User: What surface does this minibinder cover on its target, a bacterial response regulator?

Target: MNVRVLVVEDERDLADLITEALKKEMFTVDVCYDGEEGMYMALNEPFDVVILDIMLPVHDGWEILKSMRESGVNTPVLMLTALSDVEYRVKGLNMGADDYLPKPFDLRELIARVRALIRRKSESKSTKLVCGDLILDTATKKAYRGSKEIDLTKKEYQILEYLVMNKNRVVTKEELQEHLWSFDDEVFSDVLRSHIKNLRKKVDKGFKKKIIHTVRGIGYVARDE

Starting binder: SEADEIRRQIEELERRTEAVDASPRVKTHALNLLVFARHYLSEGDYAKSRELVAMVRAILAAQ

The two are predicted to dock like this:
Amino acid sequence: MNVRVLVVEDERDLADLITEALKKEMFTVDVCYDGEEGMYMALNEPFDVVILDIMLPVHDGWEILKSMRESGVNTPVLMLTALSDVEYRVKGLNMGADDYLPKPFDLRELIARVRALIRRKSESKSTKLVCGDLILDTATKKAYRGSKEIDLTKKEYQILEYLVMNKNRVVTKEELQEHLWSFDDEVFSDVLRSHIKNLRKKVDKGFKKKIIHTVRGIGYVARDE
Amino acid sequence: SEADEIRRQIEELERRTEAVDASPRVKTHALNLLVFARHYLSEGDYAKSRELVAMVRAILAAQ
């Protein structure tokens, strides 16, 4: 999984040292040296974590955080502050910051906090997948249609999970094979059709709105339309 | 030793940073660079540690 981190810090030597340390940890890193560039990038690019200094020229870190949350951007934010005052920590948490780190800080502590934010985002994001009234609990590997639990085999769950992760996009038979089975196209085609038949029976039978659709000659799609 | 020499320079600069007539922002920045210098010293990267020591000296000299 490719992790993208945005660093917004106006002290260039510090920003570059943070960036270098994160790149050593195999993150993809973009750096901004002022609040204007930082705000633009945070609002318009899909980052996995934003490291955000409070004291920035043009737009300070509070303004950027506020704009992110008001725009529905829920990317985890690690705030950097020159002050370790409890008041700033409470303010940051009340404004939607996910963690913060007072200066001076150790590089190892910064890296550890970034990894913790990535883990929390993964756990939260992996909890439930939704397609219409179909809900997949990715932690328990259980599926529900409305309030009714659906009893799926392991392979049926894996197929359904992948379709729902890509809902409203046609997933080809080949794409399903690449993600879920070893190479055996002829056996795979027959097995896949059988699994889809069983999935439809379990997910859609008895419901007016159908979720699983076949696109003839191409693949399958989970629709919440 | 080389490590001992760098450590003494870091300790000197920590004291100078606390004593300098400079803004809290400048002091905090310099102290953070010295924490990084200690980090690289502990990893045996003396070149990187010395680079950071030199950066702090330049910051303090500008005050």
């Amino acid at each position: 999984m490719n992790v993208r981190v945005l660093v917004v810090e106006d002290e260039r030597d510090l920003a570059d040292l943070i960036t270098e340390a994160l790149k050593k940890e195999m993150f993809t890193v973009d750096v901004c040296y002022d609040g204007e560039e930082g705000m633009y990038m945070a609002l318009n690019e899909p980052f996995d974590v934003v490291i955000l200094d409070i004291m920035l020229p043009v737009h300070d870190g509070w303004e950027i955080l506020k704009s992110m949350r008001e725009s529905g951007v829920n990317t985890p934010v690690l705030m950097l502050t020159a002050l370790s005052d409890v008041e700033y920590r409470v303010k940051g948490l009340n404004m939607g910051a996910d963690d913060y780190l007072p200066k001076p800080f150790d590089l190892r502590e910064l890296i550890a906090r970034v990894r913790a934010l990535i883990r929390r985002k993964s756990e939260s994001k992996s909890t439930k997948l939704v397609c219409g009234d179909l809900i997949l609990d990715t932690a328990t590997k259980k599926a529900y249609r409305g309030s009714k639990e659906i009893d799926l085999t392991k392979k049926e769950y894996q197929i359904l999970e992948y379709l729902v992760m890509n809902k409203n996009r046609v997933v080809t038979k080949e794409e399903l094979q690449e993600h879920l089975w070893s190479f055996d196209d002829e056996v795979f085609s027959d097995v896949l059709r059988s699994h889809i038949k069983n999935l439809r029976k379990k997910v859609d039978k008895g419901f007016k709105k159908k979720i699983i659709h076949t696109v003839r000659g191409i693949g399958y799609v989970a629709r919440d339309e | 030793s080389e490590a001992d020499e760098i450590r003494r320079q870091i300790e000197e600069l920590e004291r100078r940073t606390e004593a300098v007539d400079a803004s809290p922002r400048v002091k905090t920045h310099a102290l953070n660079l010295l924490v990084f210098a200690r980090h690289y010293l502990s990893e045996g990267d003396y070149a990187k540690s010395r680079e950071l020591v030199a950066m702090v000296r330049a910051i303090l000299a500008a005050q």

Advisor: It covers a hydrophobic patch formed by the target's L14, L17, P104, F105 and L107. Acidic D10, E11, D13 and E20 line one side, with K103, D106 and R108 along another. The binder's second helix lies across this surface, helped by its third. All structures and changes in binding here are computed, not measured.

User: The starting binder is the current lead, and the first step is L33N. Its L33, in the second helix, only grazes the target's D13 and L17. How does binding shift, if at all?

Advisor: It is predicted to shift sharply downward, and the model finds no reliable placement for the variant. Such light contact hardly explains that. Asparagine is polar and a poor helix former, so it may unsettle the binder itself.

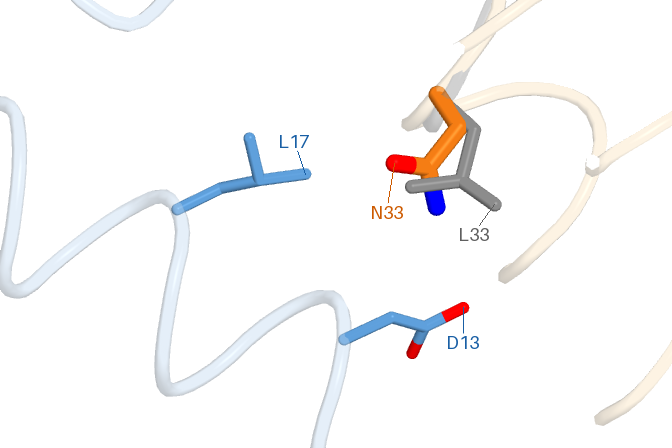
L33N overlaid on the earlier pose near target D13 and L17, with the old side chain gray, the new one orange and target residues blue. Only one of the repeated predictions is pictured each time, with dashes for its possible hydrogen bonds; a bond that most other predictions lack is treated as absent in the text.

User: Next is R25N+H29M+F36V+M55H. Binder R25 forms salt bridges with target D10 and E11 and a hydrogen bond to the backbone of target M55. H29 lies against E11 and hydrogen-bonds to D13, F36 rests on L14, L17, F105 and L107, and the binder's own M55 brushes D13. Up, down or flat?

Advisor: Far down in the prediction, with no dependable pose. Losing a positive charge by the acidic edge and shrinking the side chain on the hydrophobic patch could both hurt, but their effects cannot be separated.

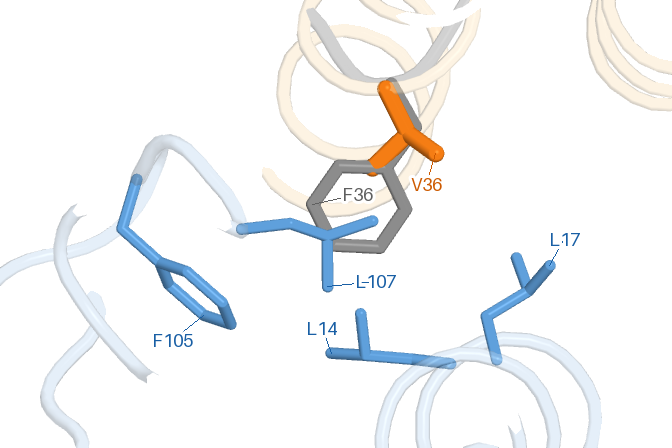
F36V overlaid on the earlier pose, with target L14, L17, F105 and L107.

User: How does L33I look for binding? This is again the binder leucine that skims target D13 and L17.

Advisor: Very poor; predicted binding deteriorates badly and the pose is uncertain. Isoleucine is as hydrophobic as leucine, so greasiness alone seems insufficient. It branches closer to the backbone, which may fit this helix less well.

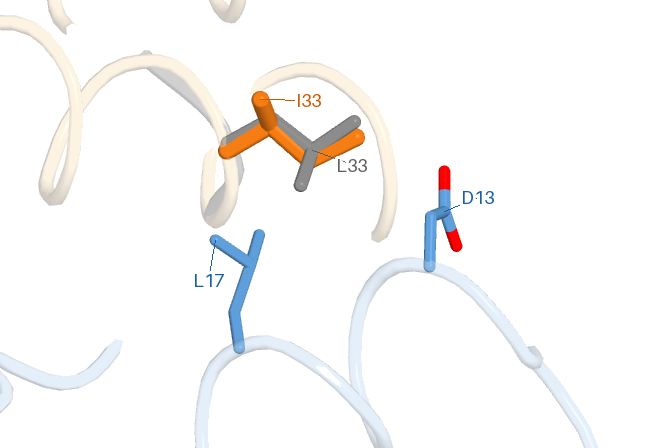
L33I overlaid on the earlier pose, beside target D13 and L17.

User: How does R25L+H29L+L31N+M55Y change affinity? Binder R25 and H29 bond to the target's acidic edge, L31 leans on target P104, and binder M55 is just within reach of D13.

Advisor: It probably lowers it greatly, and no convincing complex emerges. The replacements put hydrocarbon beside carboxylates and a polar amide beside a proline ring. Either mismatch might contribute.

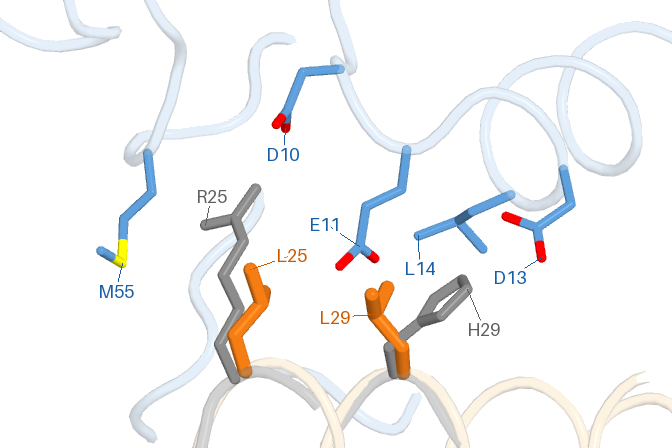
R25L and H29L overlaid on the earlier pose, with target D10, E11, D13, L14 and M55.

User: Would you keep or drop R25F+H29R+L31P+L52V? Binder R25 pairs with target D10 and E11, H29 meets E11 and D13, L31 touches P104, and L52, in the third helix, touches L17.

Advisor: Drop it; predicted binding suffers heavily, with no trustworthy pose. Proline lacks the backbone NH that a helix needs, which makes L31P a suspect, though only one among several.

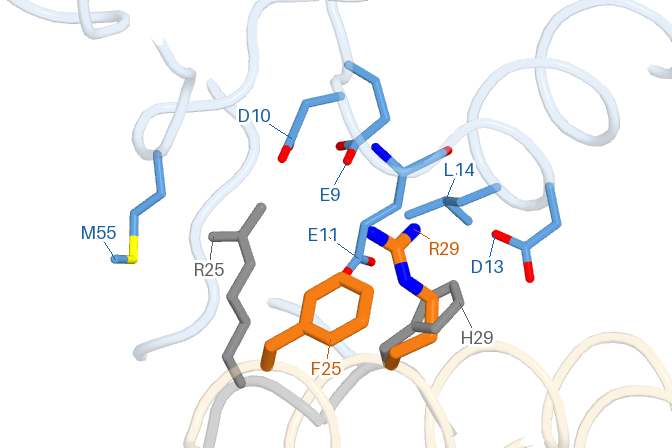
H29R and R25F overlaid on the earlier pose, near target D10, E11, D13 and M55.

User: With F36L+K48L, the binder changes its ring on the hydrophobic patch and the lysine that forms a salt bridge with target E20. Which way does binding shift, if any?

Advisor: Steeply downward, according to the model, which cannot place the binder with confidence. Leucine offers less surface than phenylalanine and cannot pair with a glutamate, so either replacement could be responsible.

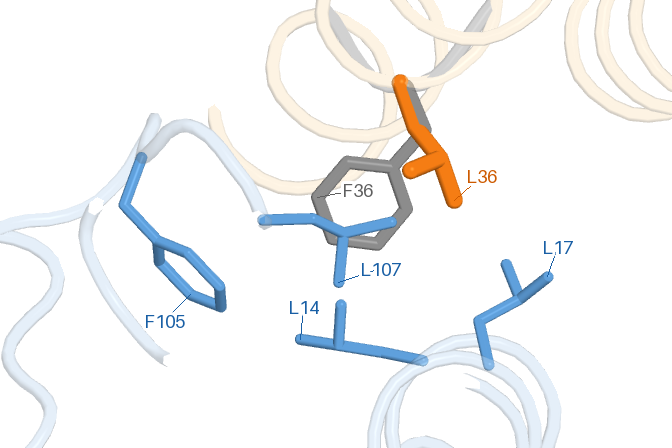
F36L overlaid on the earlier pose, among target L14, L17, F105 and L107.

User: Binder N32 sits against target P104 and F105 and hydrogen-bonds to the F105 backbone. Up, down or flat for N32D?

Advisor: Down, by a wide predicted margin, and without a settled pose. Aspartate has nearly the same shape but lacks the amide NH2, so it probably cannot donate that hydrogen bond. It also brings negative charge to an already acidic surface.

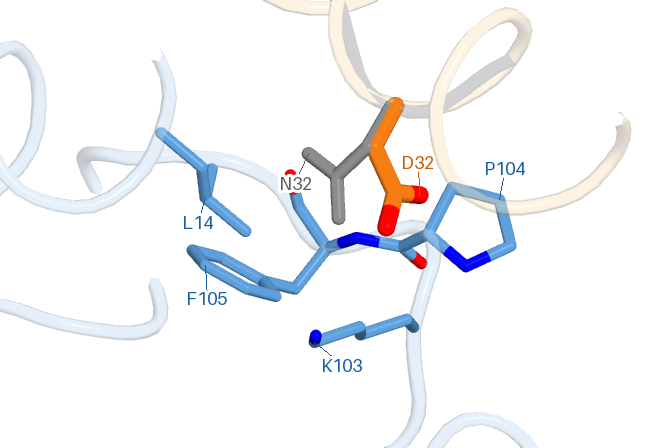
N32D overlaid on the earlier pose, with target L14, K103, P104 and F105.

User: How does T28Q+L33W look? Binder T28 rests on target K103, while L33 lightly touches D13 and L17.

Advisor: Poor; computed binding falls a long way and the placement is unreliable. Both side chains grow, so crowding is plausible. Position 33 has already proved sensitive on its own, so this says little about T28Q.

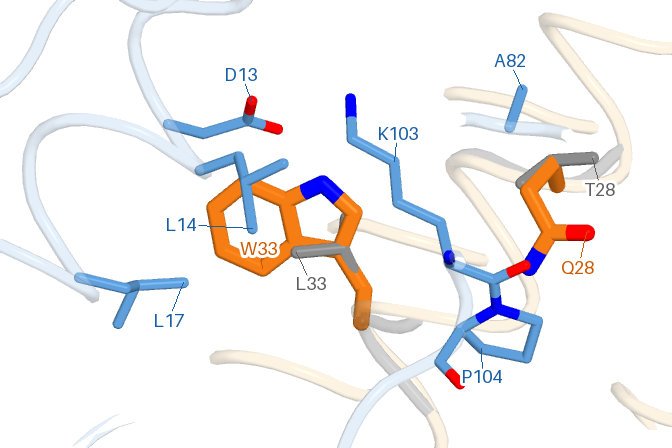
L33W and T28Q overlaid on the earlier pose, near target D13, L14, L17 and K103.

User: What does R25L+L31F+Y40F+L52Q do to affinity? Binder R25 pairs with target D10 and E11, while L31, Y40 and L52 contact P104, L107 and L17, respectively.

Advisor: It probably lowers it severely; the model settles on no clear arrangement. The charge at 25 disappears and a polar residue replaces the leucine facing L17. Those are plausible costs, but no single replacement is isolated.

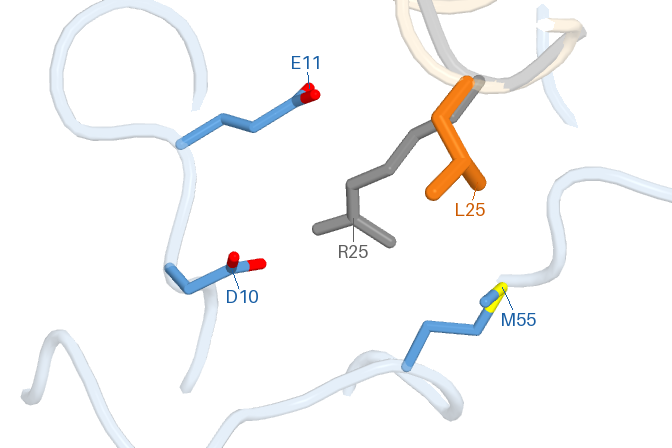
R25L overlaid on the earlier pose, with target D10, E11 and M55.

User: Keep or drop N32F? It replaces the binder amide that nestles by target P104 and bonds to the F105 backbone.

Advisor: Drop it; binding is expected to suffer greatly, and the pose is in doubt. A phenyl ring cannot make the hydrogen bond and may be too bulky. Together with N32D, this suggests that the site prefers a neutral hydrogen-bond donor.

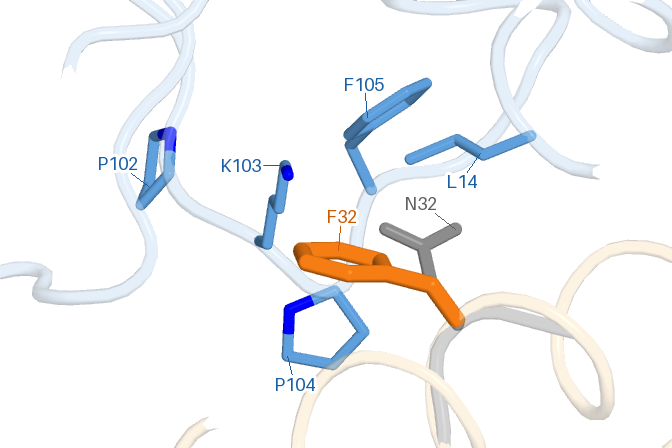
N32F overlaid on the earlier pose, beside target L14, K103, P104 and F105.

User: Does binding shift with K48Y? Binder K48 reaches from the third helix to pair with target E20.

Advisor: It shifts far downward in the prediction, with no credible pose. Tyrosine, like the leucine tried earlier, is uncharged, so the salt bridge probably matters despite lying at the rim.

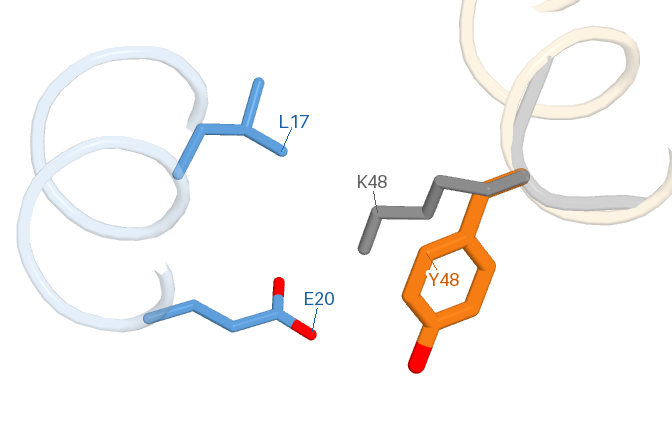
K48Y overlaid on the earlier pose, near target L17 and E20.

User: Now take Y40F alone. Binder Y40, in the second helix, lies against target L107. Up, down or flat?

Advisor: Up, as predicted, and this becomes the current lead. F40 still lies against L107, so the contacts do not explain the gain. Perhaps shedding the hydroxyl makes the ring easier to bury beside a leucine. The same replacement appears in the much weaker R25L+L31F+Y40F+L52Q, showing how a group can hide a useful change.

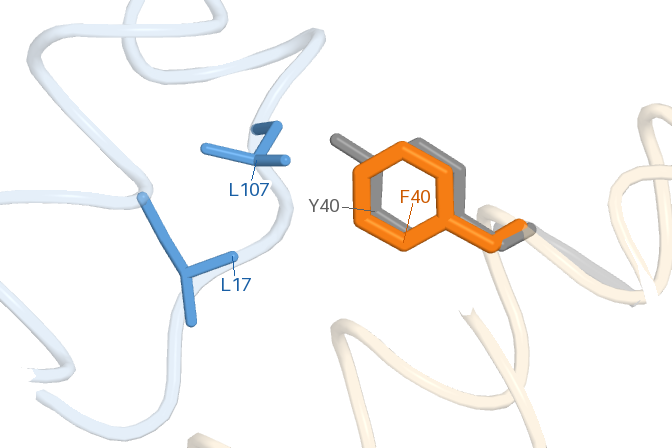
Y40F with target L17 and L107.

User: How does P24Q+R25K look on top of that? Binder P24 has no lasting target contact, and R25 bonds to target D10, E11 and the M55 backbone.

Advisor: Promising; predicted binding improves, and both replacements join the current lead. Q24 also makes no lasting contact. K25 keeps the D10 salt bridge but loses the links to E11 and M55, so the gain is not evident from the contacts. Retaining the positive charge probably helps preserve the interface, though the improvement could come from either position.

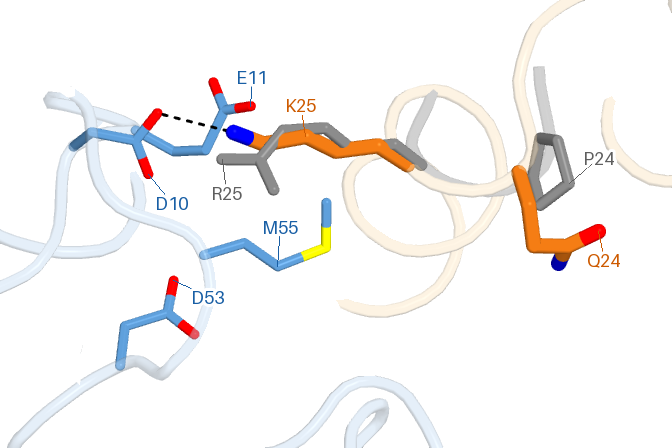
R25K and P24Q with target D10, E11, D53 and M55.

User: How does E18L+N32Q+V35A+A47P change affinity? In the current lead, N32 touches target L14, P104 and F105 and bonds to the F105 backbone, and V35 touches P104 and D106. Binder E18, in the first helix, and A47, in the third, have no steady target contacts.

Advisor: It probably raises it, and the whole set carries into the current lead. Q32 preserves the asparagine's contacts and hydrogen bond, consistent with a preference for an amide. A35 only brushes P104 and F105, while L18 and P47 stay off the target. Elsewhere, binder K25 gains a hydrogen bond to the target's M55 backbone, and H29 now presses on D13 and L14. The helix may be seated more snugly, but no one replacement can take the credit.

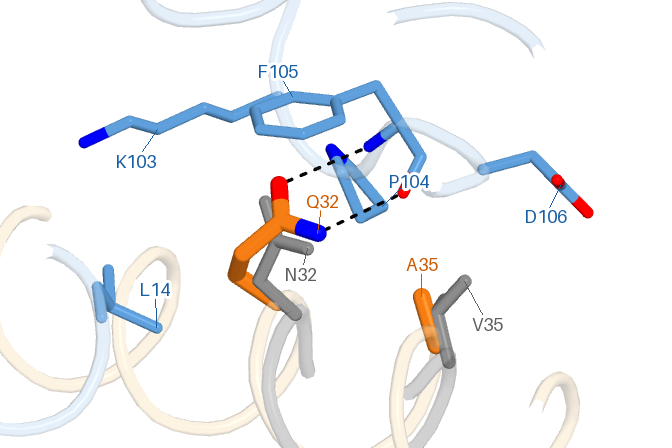
N32Q and V35A with target L14, K103, P104, F105 and D106.

User: Would you keep V53I? Binder V53 is in the third helix, without regular target contact.

Advisor: Either way; predicted binding hardly moves, so the current lead retains valine. I53 does not engage the target either, and one extra carbon there seems to matter little.

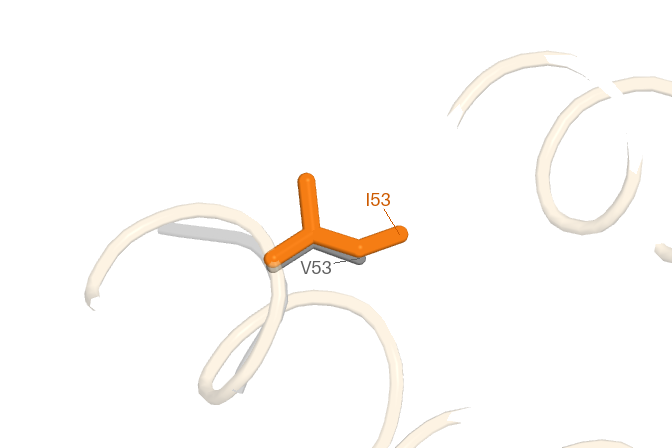
V53I, with no target residue close enough to be drawn.

User: Is there any shift with D21N? Binder D21 sits in a loop and has no consistent contact with the target.

Advisor: The model shows essentially none, and the current lead stands. N21 likewise stays clear, so this charge is probably too remote to influence the interface.

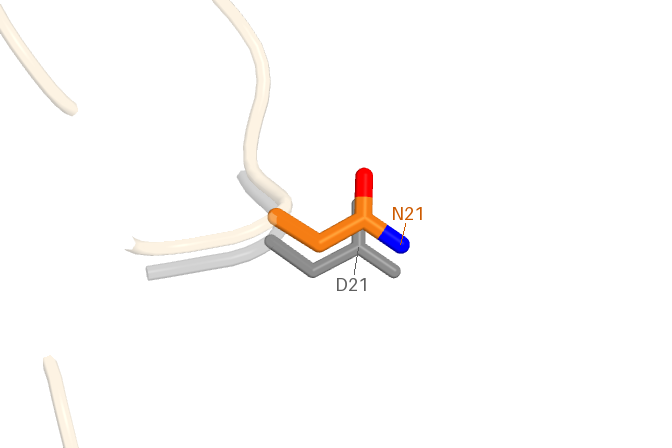
D21N, with no target residue near enough to appear.

User: Up, down or flat for K25N+L31V+L33K+F36A? Binder K25 bonds to target D10 and the M55 backbone, and L31 touches P104. L33 now rests on D13 and L14, and F36 spans L14, L17, I18, F105 and L107.

Advisor: Far down in the prediction, with no reliable pose, so the set is discarded. Alanine would leave much of the hydrophobic patch uncovered, and asparagine cannot form the salt bridge. Any of the replacements may share the blame.

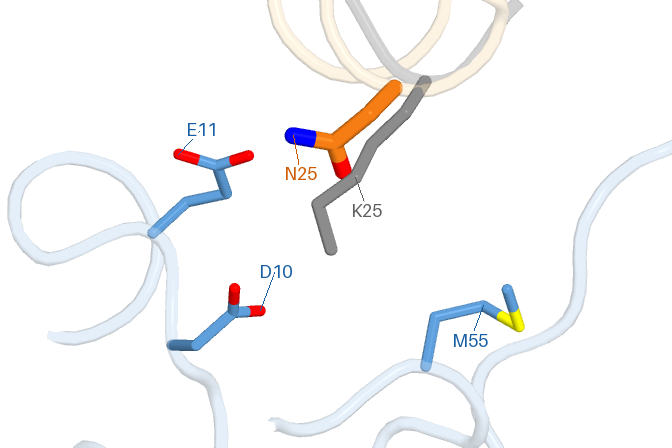
K25N overlaid on the earlier pose, with target D10, E11 and M55.

User: How does T28F+H29N+L31Y+A35V look? Binder T28 touches target K103, and H29 hydrogen-bonds to E11 and D13 while lying against them and L14. L31 rests on P104, and A35 skims P104 and F105.

Advisor: Very poor; predicted binding deteriorates markedly, though a pose is still obtained. F28 meets target A82 instead of K103, N29 holds only E11, and Y31 scarcely reaches P104, which V35 now rests on. Binder L33 also loses D13 and L14, and F36 loses I18. The larger rings and the shorter residue at 29 may together displace the helix.

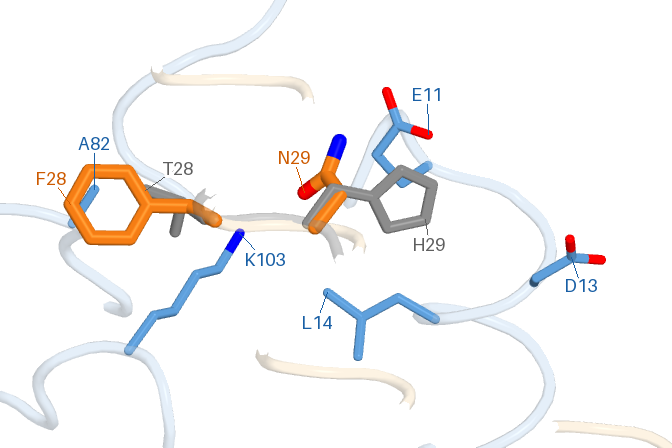
H29N and T28F with target E11, D13, L14, A82 and K103.

User: Which design comes out best overall?

Advisor: The one carrying E18L+P24Q+R25K+N32Q+V35A+Y40F+A47P. It is predicted to bind far better than the starting binder, and its modelled interface is confident.

Final binder: SEADEIRRQIEELERRTLAVDASQKVKTHALQLLAFARHFLSEGDYPKSRELVAMVRAILAAQ

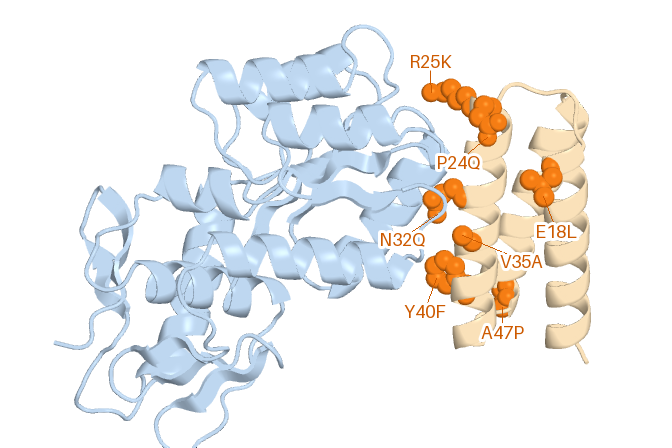
The final complex, with the target pale blue, the binder pale orange and side chains that differ from the start as orange spheres.

User: So what does this target want from a binder?

Advisor: The predictions favor a helix with a hydrophobic center and polar anchors around it. Binder F36 covers the target's L14, L17, I18, F105 and L107, and phenylalanine beats tyrosine at 40, beside L107. Position 32 suits a neutral amide that bonds to the F105 backbone, and 33 suits leucine. Positive side chains at 25 and 48 meet target D10 and E20, while H29 bonds to E11 and D13. Binder T28, L31, H39, L52 and M55 complete the rim.

The clearest things to avoid are aspartate or phenylalanine at 32, asparagine or isoleucine at 33, and tyrosine in place of K48. Shrinking F36, removing the charge at 25, or replacing T28, H29 or L31 also accompanies large predicted losses, but only in combinations, so those warnings are less certain.